# Shaping an antibody interface against Veg

The target was the Veg protein from Bacillota: MEKIRTLASIKKDIEGHIGERVTLKANGGRRKVLVNNGVLESVYPSIFVVRLDTDTQRTVTYSYSDVLTKTVQLVYIG

The starting antibody Fv, with each chain numbered sequentially, was: VH: QVQLVQSGAEVKKPGASVKVSCKASGYTFTDDSINWVRQAPGQGLEWMGEIEIGSGETYYDEKFQGRVTMTRDTSISTAYMELSRLRSDDTAVYYCARIAGTLEFTLDYWGQGTTVTVSS VL: DIQMTQSPSFLSASVGDRVTITCRASQSVLSFLAWYQQKPEKAPKRLIYKIFFLASGVPSRFSGSGSGTEFTLTISSLQPEDFATYYCQQYYSDPLTFGQGTKLEIK

A model of the two together, with the target as the first chain:
Amino acid sequence: MEKIRTLASIKKDIEGHIGERVTLKANGGRRKVLVNNGVLESVYPSIFVVRLDTDTQRTVTYSYSDVLTKTVQLVYIG
Amino acid sequence: QVQLVQSGAEVKKPGASVKVSCKASGYTFTDDSINWVRQAPGQGLEWMGEIEIGSGETYYDEKFQGRVTMTRDTSISTAYMELSRLRSDDTAVYYCARIAGTLEFTLDYWGQGTTVTVSS
Amino acid sequence: DIQMTQSPSFLSASVGDRVTITCRASQSVLSFLAWYQQKPEKAPKRLIYKIFFLASGVPSRFSGSGSGTEFTLTISSLQPEDFATYYCQQYYSDPLTFGQGTKLEIK
Repeated sequence: MEKIRTLASIKKDIEGHIGERVTLKANGGRRKVLVNNGVLESVYPSIFVVRLDTDTQRTVTYSYSDVLTKTVQLVYIG
Repeated sequence: QVQLVQSGAEVKKPGASVKVSCKASGYTFTDDSINWVRQAPGQGLEWMGEIEIGSGETYYDEKFQGRVTMTRDTSISTAYMELSRLRSDDTAVYYCARIAGTLEFTLDYWGQGTTVTVSS
Repeated sequence: DIQMTQSPSFLSASVGDRVTITCRASQSVLSFLAWYQQKPEKAPKRLIYKIFFLASGVPSRFSGSGSGTEFTLTISSLQPEDFATYYCQQYYSDPLTFGQGTKLEIK
């Protein structure tokens, strides 16, 4: 049975993984989907930042609401 | 510098067609999409459609389906929007705008606009 | 189609005022909400994406909030250069749709 999540519990979970590698799968709206790998770099009151592994050092930012609605899904890969 | 530069103003009669160009520079043209948005005088913004530049796939708002054709020429980094069977209520400023394929999926850069006037 | 309704349609305020513009979607757009600023005779300029993230180069006096169907754009201390029309826009589903606009005049 899948546990019901809150913004606070999502934030707490993400805070526990700062510095870990993640795969992000994000709904971009419409027909757009993003899949990115990176490192969970920092957390803030309403958002978190992932530094991408790709050809340049770029970051992407998501809110905890994005996780709650499954607009972005994080998979920690170690 | 990302830049979108559009063709000049057009005056057309009802029943004619217009083709507006949008030349892109400062980024890899084929990675992103070009969207077309119009604005009638004193009115708001109306999305017309999108072309994915790499694949050439197009997506049109239903109200323009059958009258609009969006194309591109990747050799000169230029997108085109053609609107046929023009009527006076097609009088508007036509904008091209980019959606980056890897980021926020919003209209981040816009052309300067092309005024199309349809009058008898 | 998702209809976007802005209020007010017209707003007059003084330099230094705090102004708020609201935007309502006819159905949930999740977090796929952007705000654009358009000055007379110019193309729109992106201000905010995903409800509250500021686009590059946008002054911090601009902020966004809301969720689902109701959203706000706030200018905390109005400046003379903020005279413009503001549009909300959903990008949750095709067709992309904009609010009808809010014209902000500086007294």

All structures and binding effects described here were predicted by computation, and none was measured in an experiment.

## Around the tip of CDR-H3

The first step changed H:leucine 103 to phenylalanine (H: and L: mark the binder's heavy and light chains, while target residues have no prefix). Predicted binding stayed about the same, so leucine remained. It had only grazed Leu34 and Arg58, whereas the ring rested against Arg58. Meanwhile, L:Phe53 lost contact with Tyr62, which may have offset that gain.

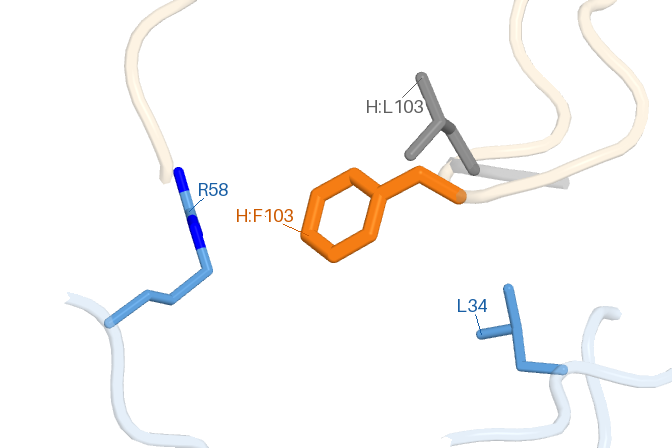
H:leucine 103 (gray, overlaid on the new pose) to phenylalanine (orange), with the target's Leu34 and Arg58 in blue. The close-ups each come from a single predicted structure, whose polar contacts are dashed; the discussion ignores those that don't recur across predictions.

The next step combined H:glycine 101 to glutamate, H:leucine 103 to glycine and L:phenylalanine 53 to histidine. This variant was predicted to bind better and became the working design.

Where H:Gly101 had merely brushed Leu34, glutamate lay along Lys32 and formed a salt bridge with it. H:Gly103 only skimmed Val60, but its neighbor H:Thr102 now met Leu34 and hydrogen-bonded to Arg58, which also paired with H:Asp32. L:His53 kept the old ring's contacts with Ile47, Thr61 and Tyr62 and added Ser63, although L:Ser31 lost its hydrogen bond to Asp66. No single substitution could be given the credit.

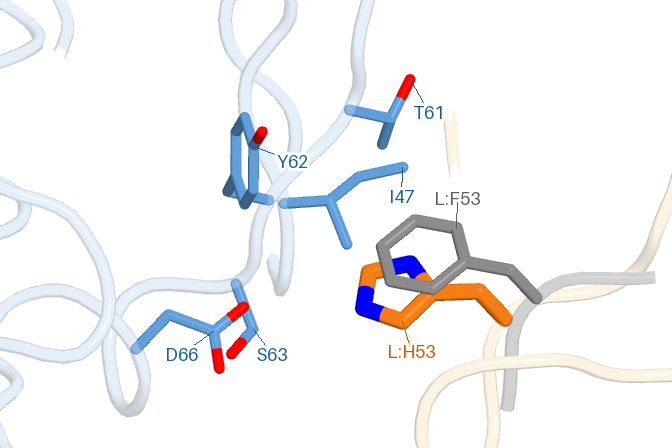
L:phenylalanine 53 to histidine, beside Ile47, Thr61, Tyr62, Ser63 and Asp66.

## The basic stretch from Arg30 to Lys32 and its surroundings

Changing L:tyrosine 92 to phenylalanine was expected to hurt, and tyrosine stayed. Both residues made the same backbone-to-backbone hydrogen bond with Arg30. Elsewhere, H:Asp32 parted from Arg58 and H:Thr102 from Leu34, but the local contacts did not explain why removing a hydroxyl should matter.

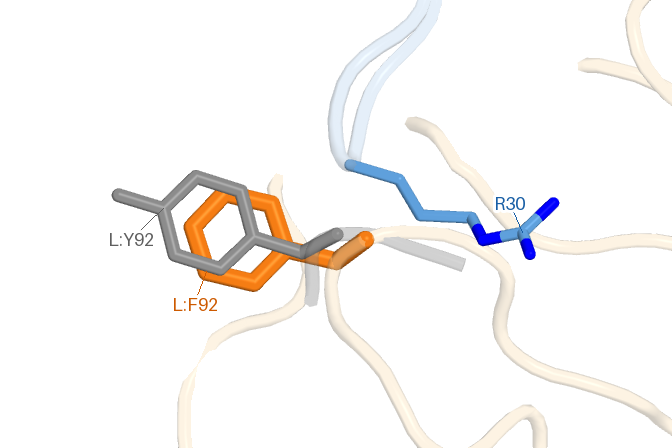
L:tyrosine 92 to phenylalanine, next to Arg30.

L:tyrosine 92 to phenylalanine was then tried together with H:aspartate 31 to asparagine and H:threonine 102 to arginine. The predicted effect was negative, and all three were dropped. H:Asn31 removed a like-charge encounter with the target's Asp55 but found no lasting partner. H:Arg102 gave up threonine's hydrogen bond to Arg58 and hardly reached Leu34, and the H:Asp32 salt bridge disappeared. A long, positive side chain may have been ill suited to a spot beside Arg58.

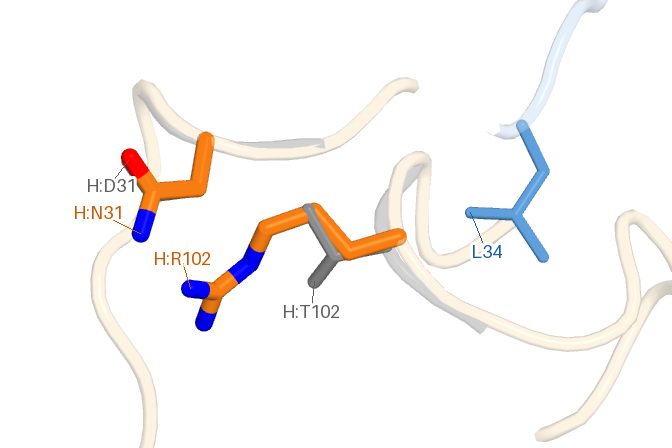
H:threonine 102 to arginine and H:aspartate 31 to asparagine, with Leu34 and the old binder overlaid on the new pose.

With L:aspartate 94 to serine, the antibody was predicted to bind far worse than the working design. Aspartate had formed salt bridges with both Arg30 and Arg31, which a neutral serine cannot do. The variant could not be placed reliably on the target, so the lost charge pairing was a likely cause that its structure could not confirm.

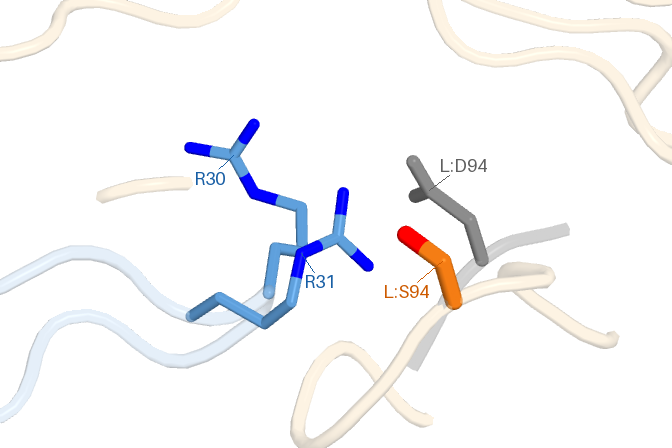
L:aspartate 94 to serine, with Arg30 and Arg31.

Another step brought together H:tyrosine 59 to glutamate, H:threonine 102 to aspartate and L:phenylalanine 52 to leucine. The set was expected to hurt and was not kept. H:Tyr59 had leaned on Arg31 and L:Phe52 on Ser63, and neither replacement held a steady contact. H:Asp102 traded Leu34 and Arg58 for a faint touch on Val60. H:Glu50 and H:Glu52 also lost their salt bridges to Arg31, as did H:Asp32 to Arg58. Adding acids near arginines had not guaranteed that they would pair.

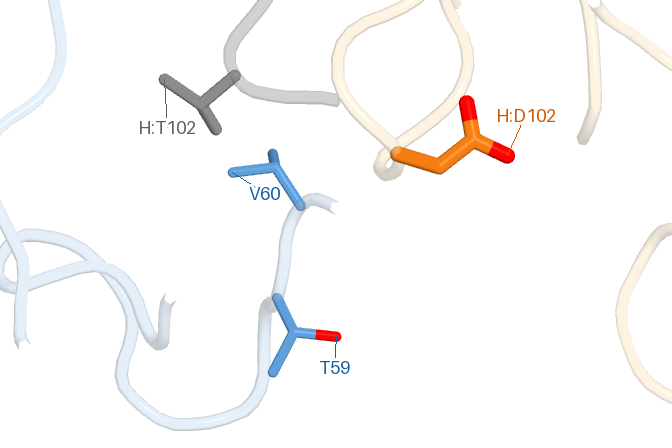
H:threonine 102 to aspartate near Thr59 and Val60, with the old binder overlaid on the new pose.

H:serine 33 to valine, H:glutamate 52 to aspartate and H:phenylalanine 105 to proline came next. Their predicted effect was strongly negative, and they were discarded. H:Ser33 had scarcely met Lys32, but H:Glu52 had bridged to Arg31 and Lys32, and H:Phe105 had covered Gly28, Lys32 and Leu34. Shortening the acid or replacing the aromatic ring with backbone-constraining proline could each have been costly. With no trustworthy model of the complex, the causes remained open.

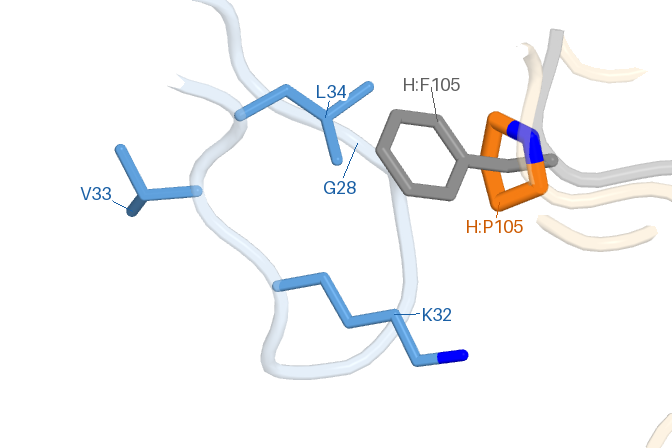
H:phenylalanine 105 to proline, with Gly28, Lys32, Val33 and Leu34.

## The strand surface around Thr61

Substituting H:glutamate 104 to glutamine was expected to help, and it joined the working design. Glutamate had no stable partner on the target. Glutamine lightly touched Val60, Thr61 and Tyr62, while H:Thr102 gained contact with Thr54. Since the two side chains are similar in size, the neutral amide was probably easier than an unpaired charge to accommodate against this uncharged stretch.

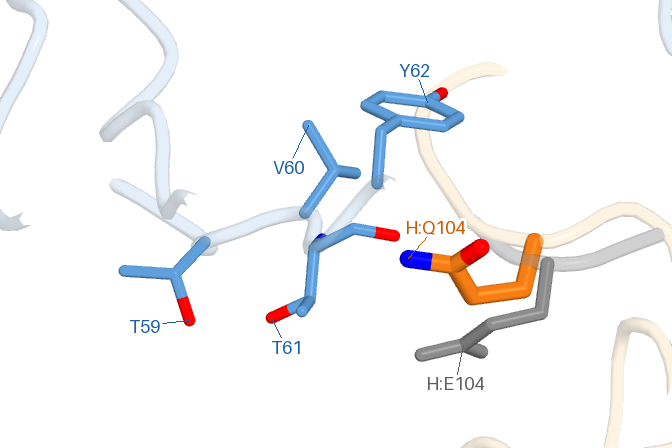
H:glutamate 104 to glutamine, alongside Thr59, Val60, Thr61 and Tyr62.

For L:histidine 53 to isoleucine, the predicted effect was positive, and the substitution was carried forward. Both residues sat against Ile47, Thr61 and Tyr62, so the branched, nonpolar side chain may simply have fitted that patch better. H:Gln104 also gained a hydrogen bond to the backbone of Thr61.

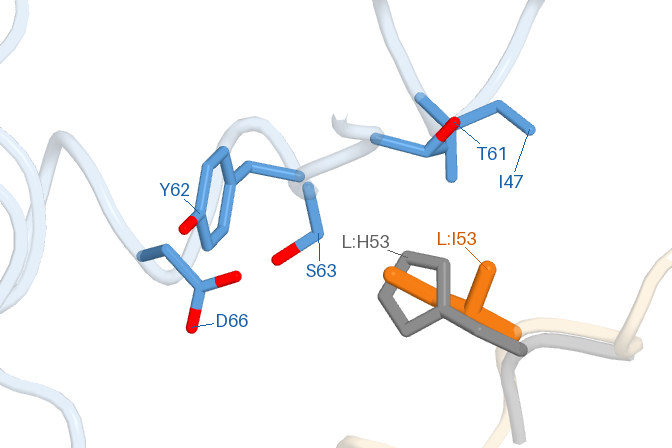
L:histidine 53 to isoleucine, with Ile47, Thr61, Tyr62, Ser63 and Asp66.

The following step took L:isoleucine 53 to valine. The variant was predicted to bind worse, so isoleucine stayed. Valine held on to Thr61 but not Ile47 or Tyr62, suggesting that reach mattered as well as hydrophobicity. The hydrogen bond from H:Gln104 to Thr61 vanished too, along with the salt bridge from H:Glu52 to Lys32.

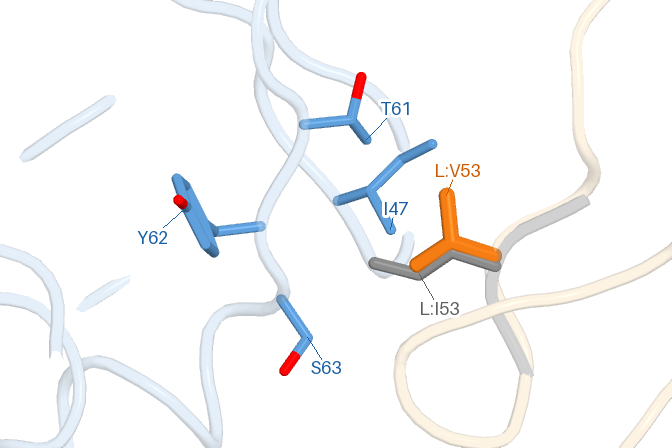
L:isoleucine 53 to valine, facing Ile47, Thr61, Tyr62 and Ser63.

## CDR-H3 and its light-chain neighbors

Changing H:glycine 103 to tyrosine was expected to hurt a great deal, and glycine was retained. It had only brushed Leu34, Val60 and Tyr62, whereas tyrosine lay against Arg58 and hydrogen-bonded to both Asp55 and Arg58. In exchange, H:Asp32 lost Arg58, and H:Thr102 lost both Leu34 and Arg58. Those contacts had also been absent with leucine or phenylalanine here, so glycine may have served by leaving room for other residues to engage.

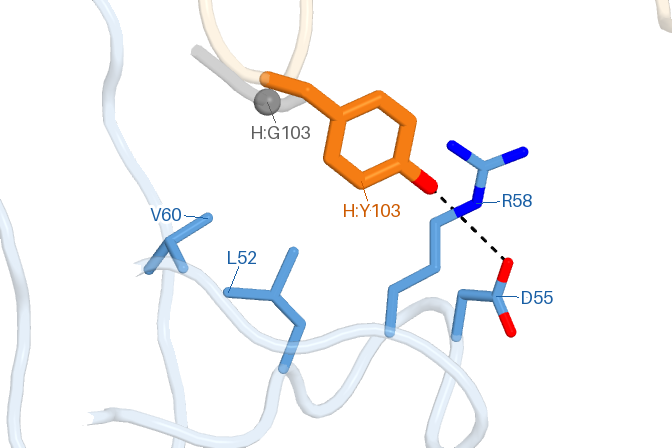
H:glycine 103 to tyrosine, among Leu52, Asp55, Arg58 and Val60.

In the framework, L:tyrosine 49 to lysine had a large negative predicted effect and was set aside. Tyrosine had made only glancing contact with Thr61, and lysine made none that lasted. However, H:Glu101 moved from Lys32 to Leu34, and H:Thr102 shifted its packing from Leu34 to Arg58. The tyrosine may have supported the shape of CDR-H3.

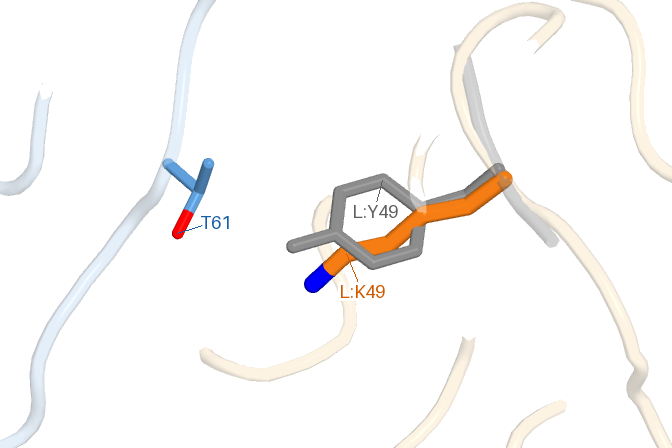
L:tyrosine 49 to lysine, near Thr61.

The variant carrying H:isoleucine 99 to threonine was predicted to bind far worse than the working design. Isoleucine had pressed against Lys32, while the smaller, polar threonine only grazed Arg30 and Lys32. H:Glu101 left Lys32 for Leu34 and a hydrogen bond to Asn36, and H:Asp32 lost Arg58. A nonpolar neighbor may have helped hold the lysine's hydrocarbon stem in position for charge pairing.

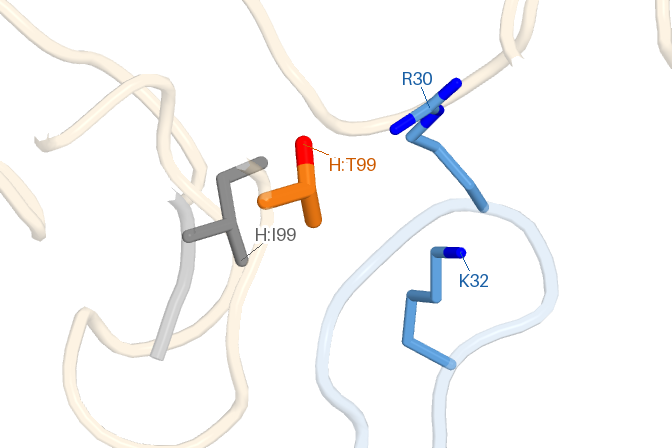
H:isoleucine 99 to threonine, with Arg30 and Lys32.

Next, H:threonine 102 to alanine was expected to hurt badly, so threonine stayed. Alanine kept neither the packing against Leu34 nor the hydrogen bond to Arg58. H:Asp32 also lost its salt bridge, and H:Glu101 no longer lay along Lys32. Unlike the arginine and aspartate variants, this step isolated the position, suggesting that threonine's compact pairing of a methyl and a hydroxyl suited its two partners.

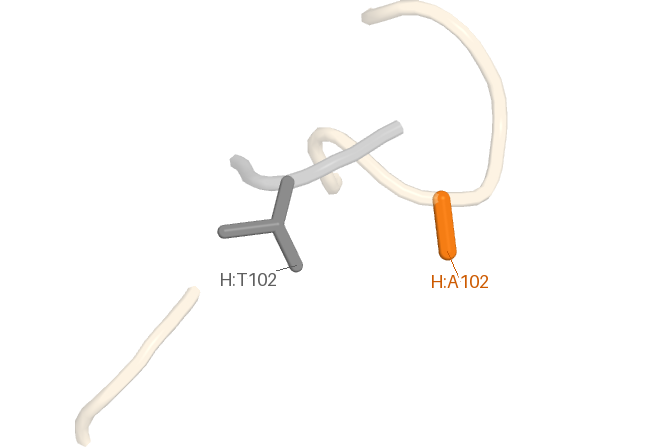
H:threonine 102 to alanine, with the old binder overlaid on the new pose and no target residue near enough to draw.

Taking H:isoleucine 99 to valine left predicted binding essentially unchanged, and the working design kept isoleucine. Valine still nestled against Lys32, although H:Glu52 lost its salt bridge to that residue. Because valine and threonine are close in size and shape, the comparison pointed to polarity as threonine's problem at this position.

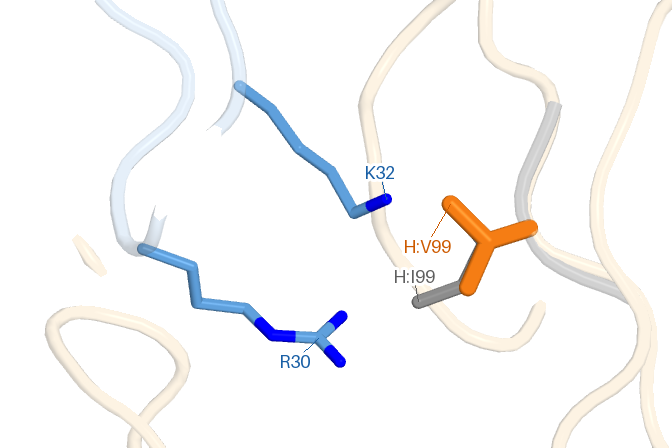
H:isoleucine 99 to valine, with Arg30 and Lys32.

With L:leucine 96 to arginine, the predicted effect was sharply negative, and leucine remained. It had rested against Arg30, and the variant yielded no dependable binding geometry. Repulsion and crowding were plausible reasons, since a larger, positive side chain would have faced the target's basic stretch.

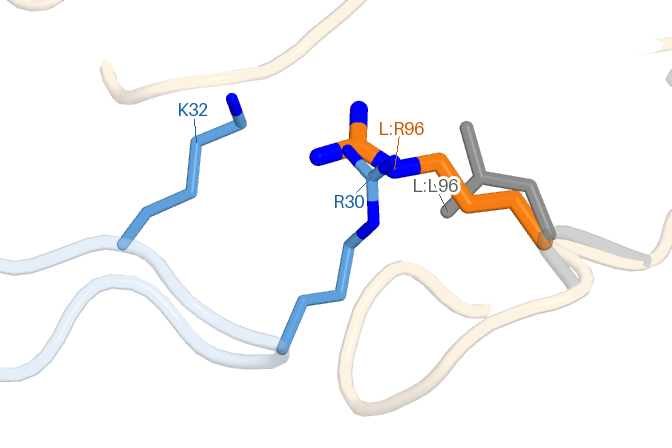
L:leucine 96 to arginine near Arg30 and Lys32, with the variant overlaid on the earlier design's pose.

## The interface as a whole

The best design overall carried H:glycine 101 to glutamate, H:leucine 103 to glycine, H:glutamate 104 to glutamine and L:phenylalanine 53 to isoleucine. It was predicted to bind far better than the starting antibody, with a confidently modelled interface.

Its sequence was: VH: QVQLVQSGAEVKKPGASVKVSCKASGYTFTDDSINWVRQAPGQGLEWMGEIEIGSGETYYDEKFQGRVTMTRDTSISTAYMELSRLRSDDTAVYYCARIAETGQFTLDYWGQGTTVTVSS VL: DIQMTQSPSFLSASVGDRVTITCRASQSVLSFLAWYQQKPEKAPKRLIYKIFILASGVPSRFSGSGSGTEFTLTISSLQPEDFATYYCQQYYSDPLTFGQGTKLEIK

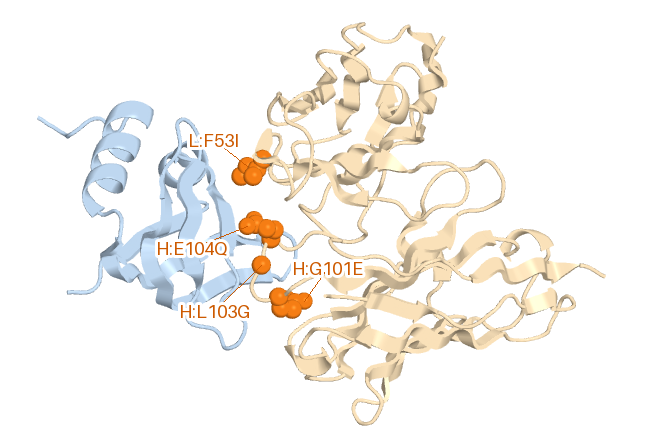
The whole final complex, with the target pale blue, the binder pale orange and the side chains that differ from the start as orange spheres.

The predictions favored well-placed acids around the target's Arg30, Arg31 and Lys32, supplied by H:Glu50, H:Glu52, H:Glu101 and L:Asp94. Aromatic and aliphatic side chains lined that same region: H:Tyr59, H:Phe105, L:Phe32, L:Leu96, and isoleucine or valine at H:99. Toward Leu34 and Arg58, the preferred arrangement was threonine at H:102 beside glycine at H:103, with H:Asp32 pairing with the arginine.

Along the strand around Thr61, the models preferred neutral glutamine at H:104 and a nonpolar side chain with isoleucine's reach at L:53, while L:Phe52 covered Ile47 and Ser63 and L:Lys50 paired with Asp66. They also favored keeping the tyrosines at L:49 and L:92.

The predictions argued against removing the acid at L:94, adding positive charge at L:96 or L:49, making H:99 polar, or trimming H:102 or L:53. They also warned against restoring bulk at H:103, where new contacts came at the expense of existing ones.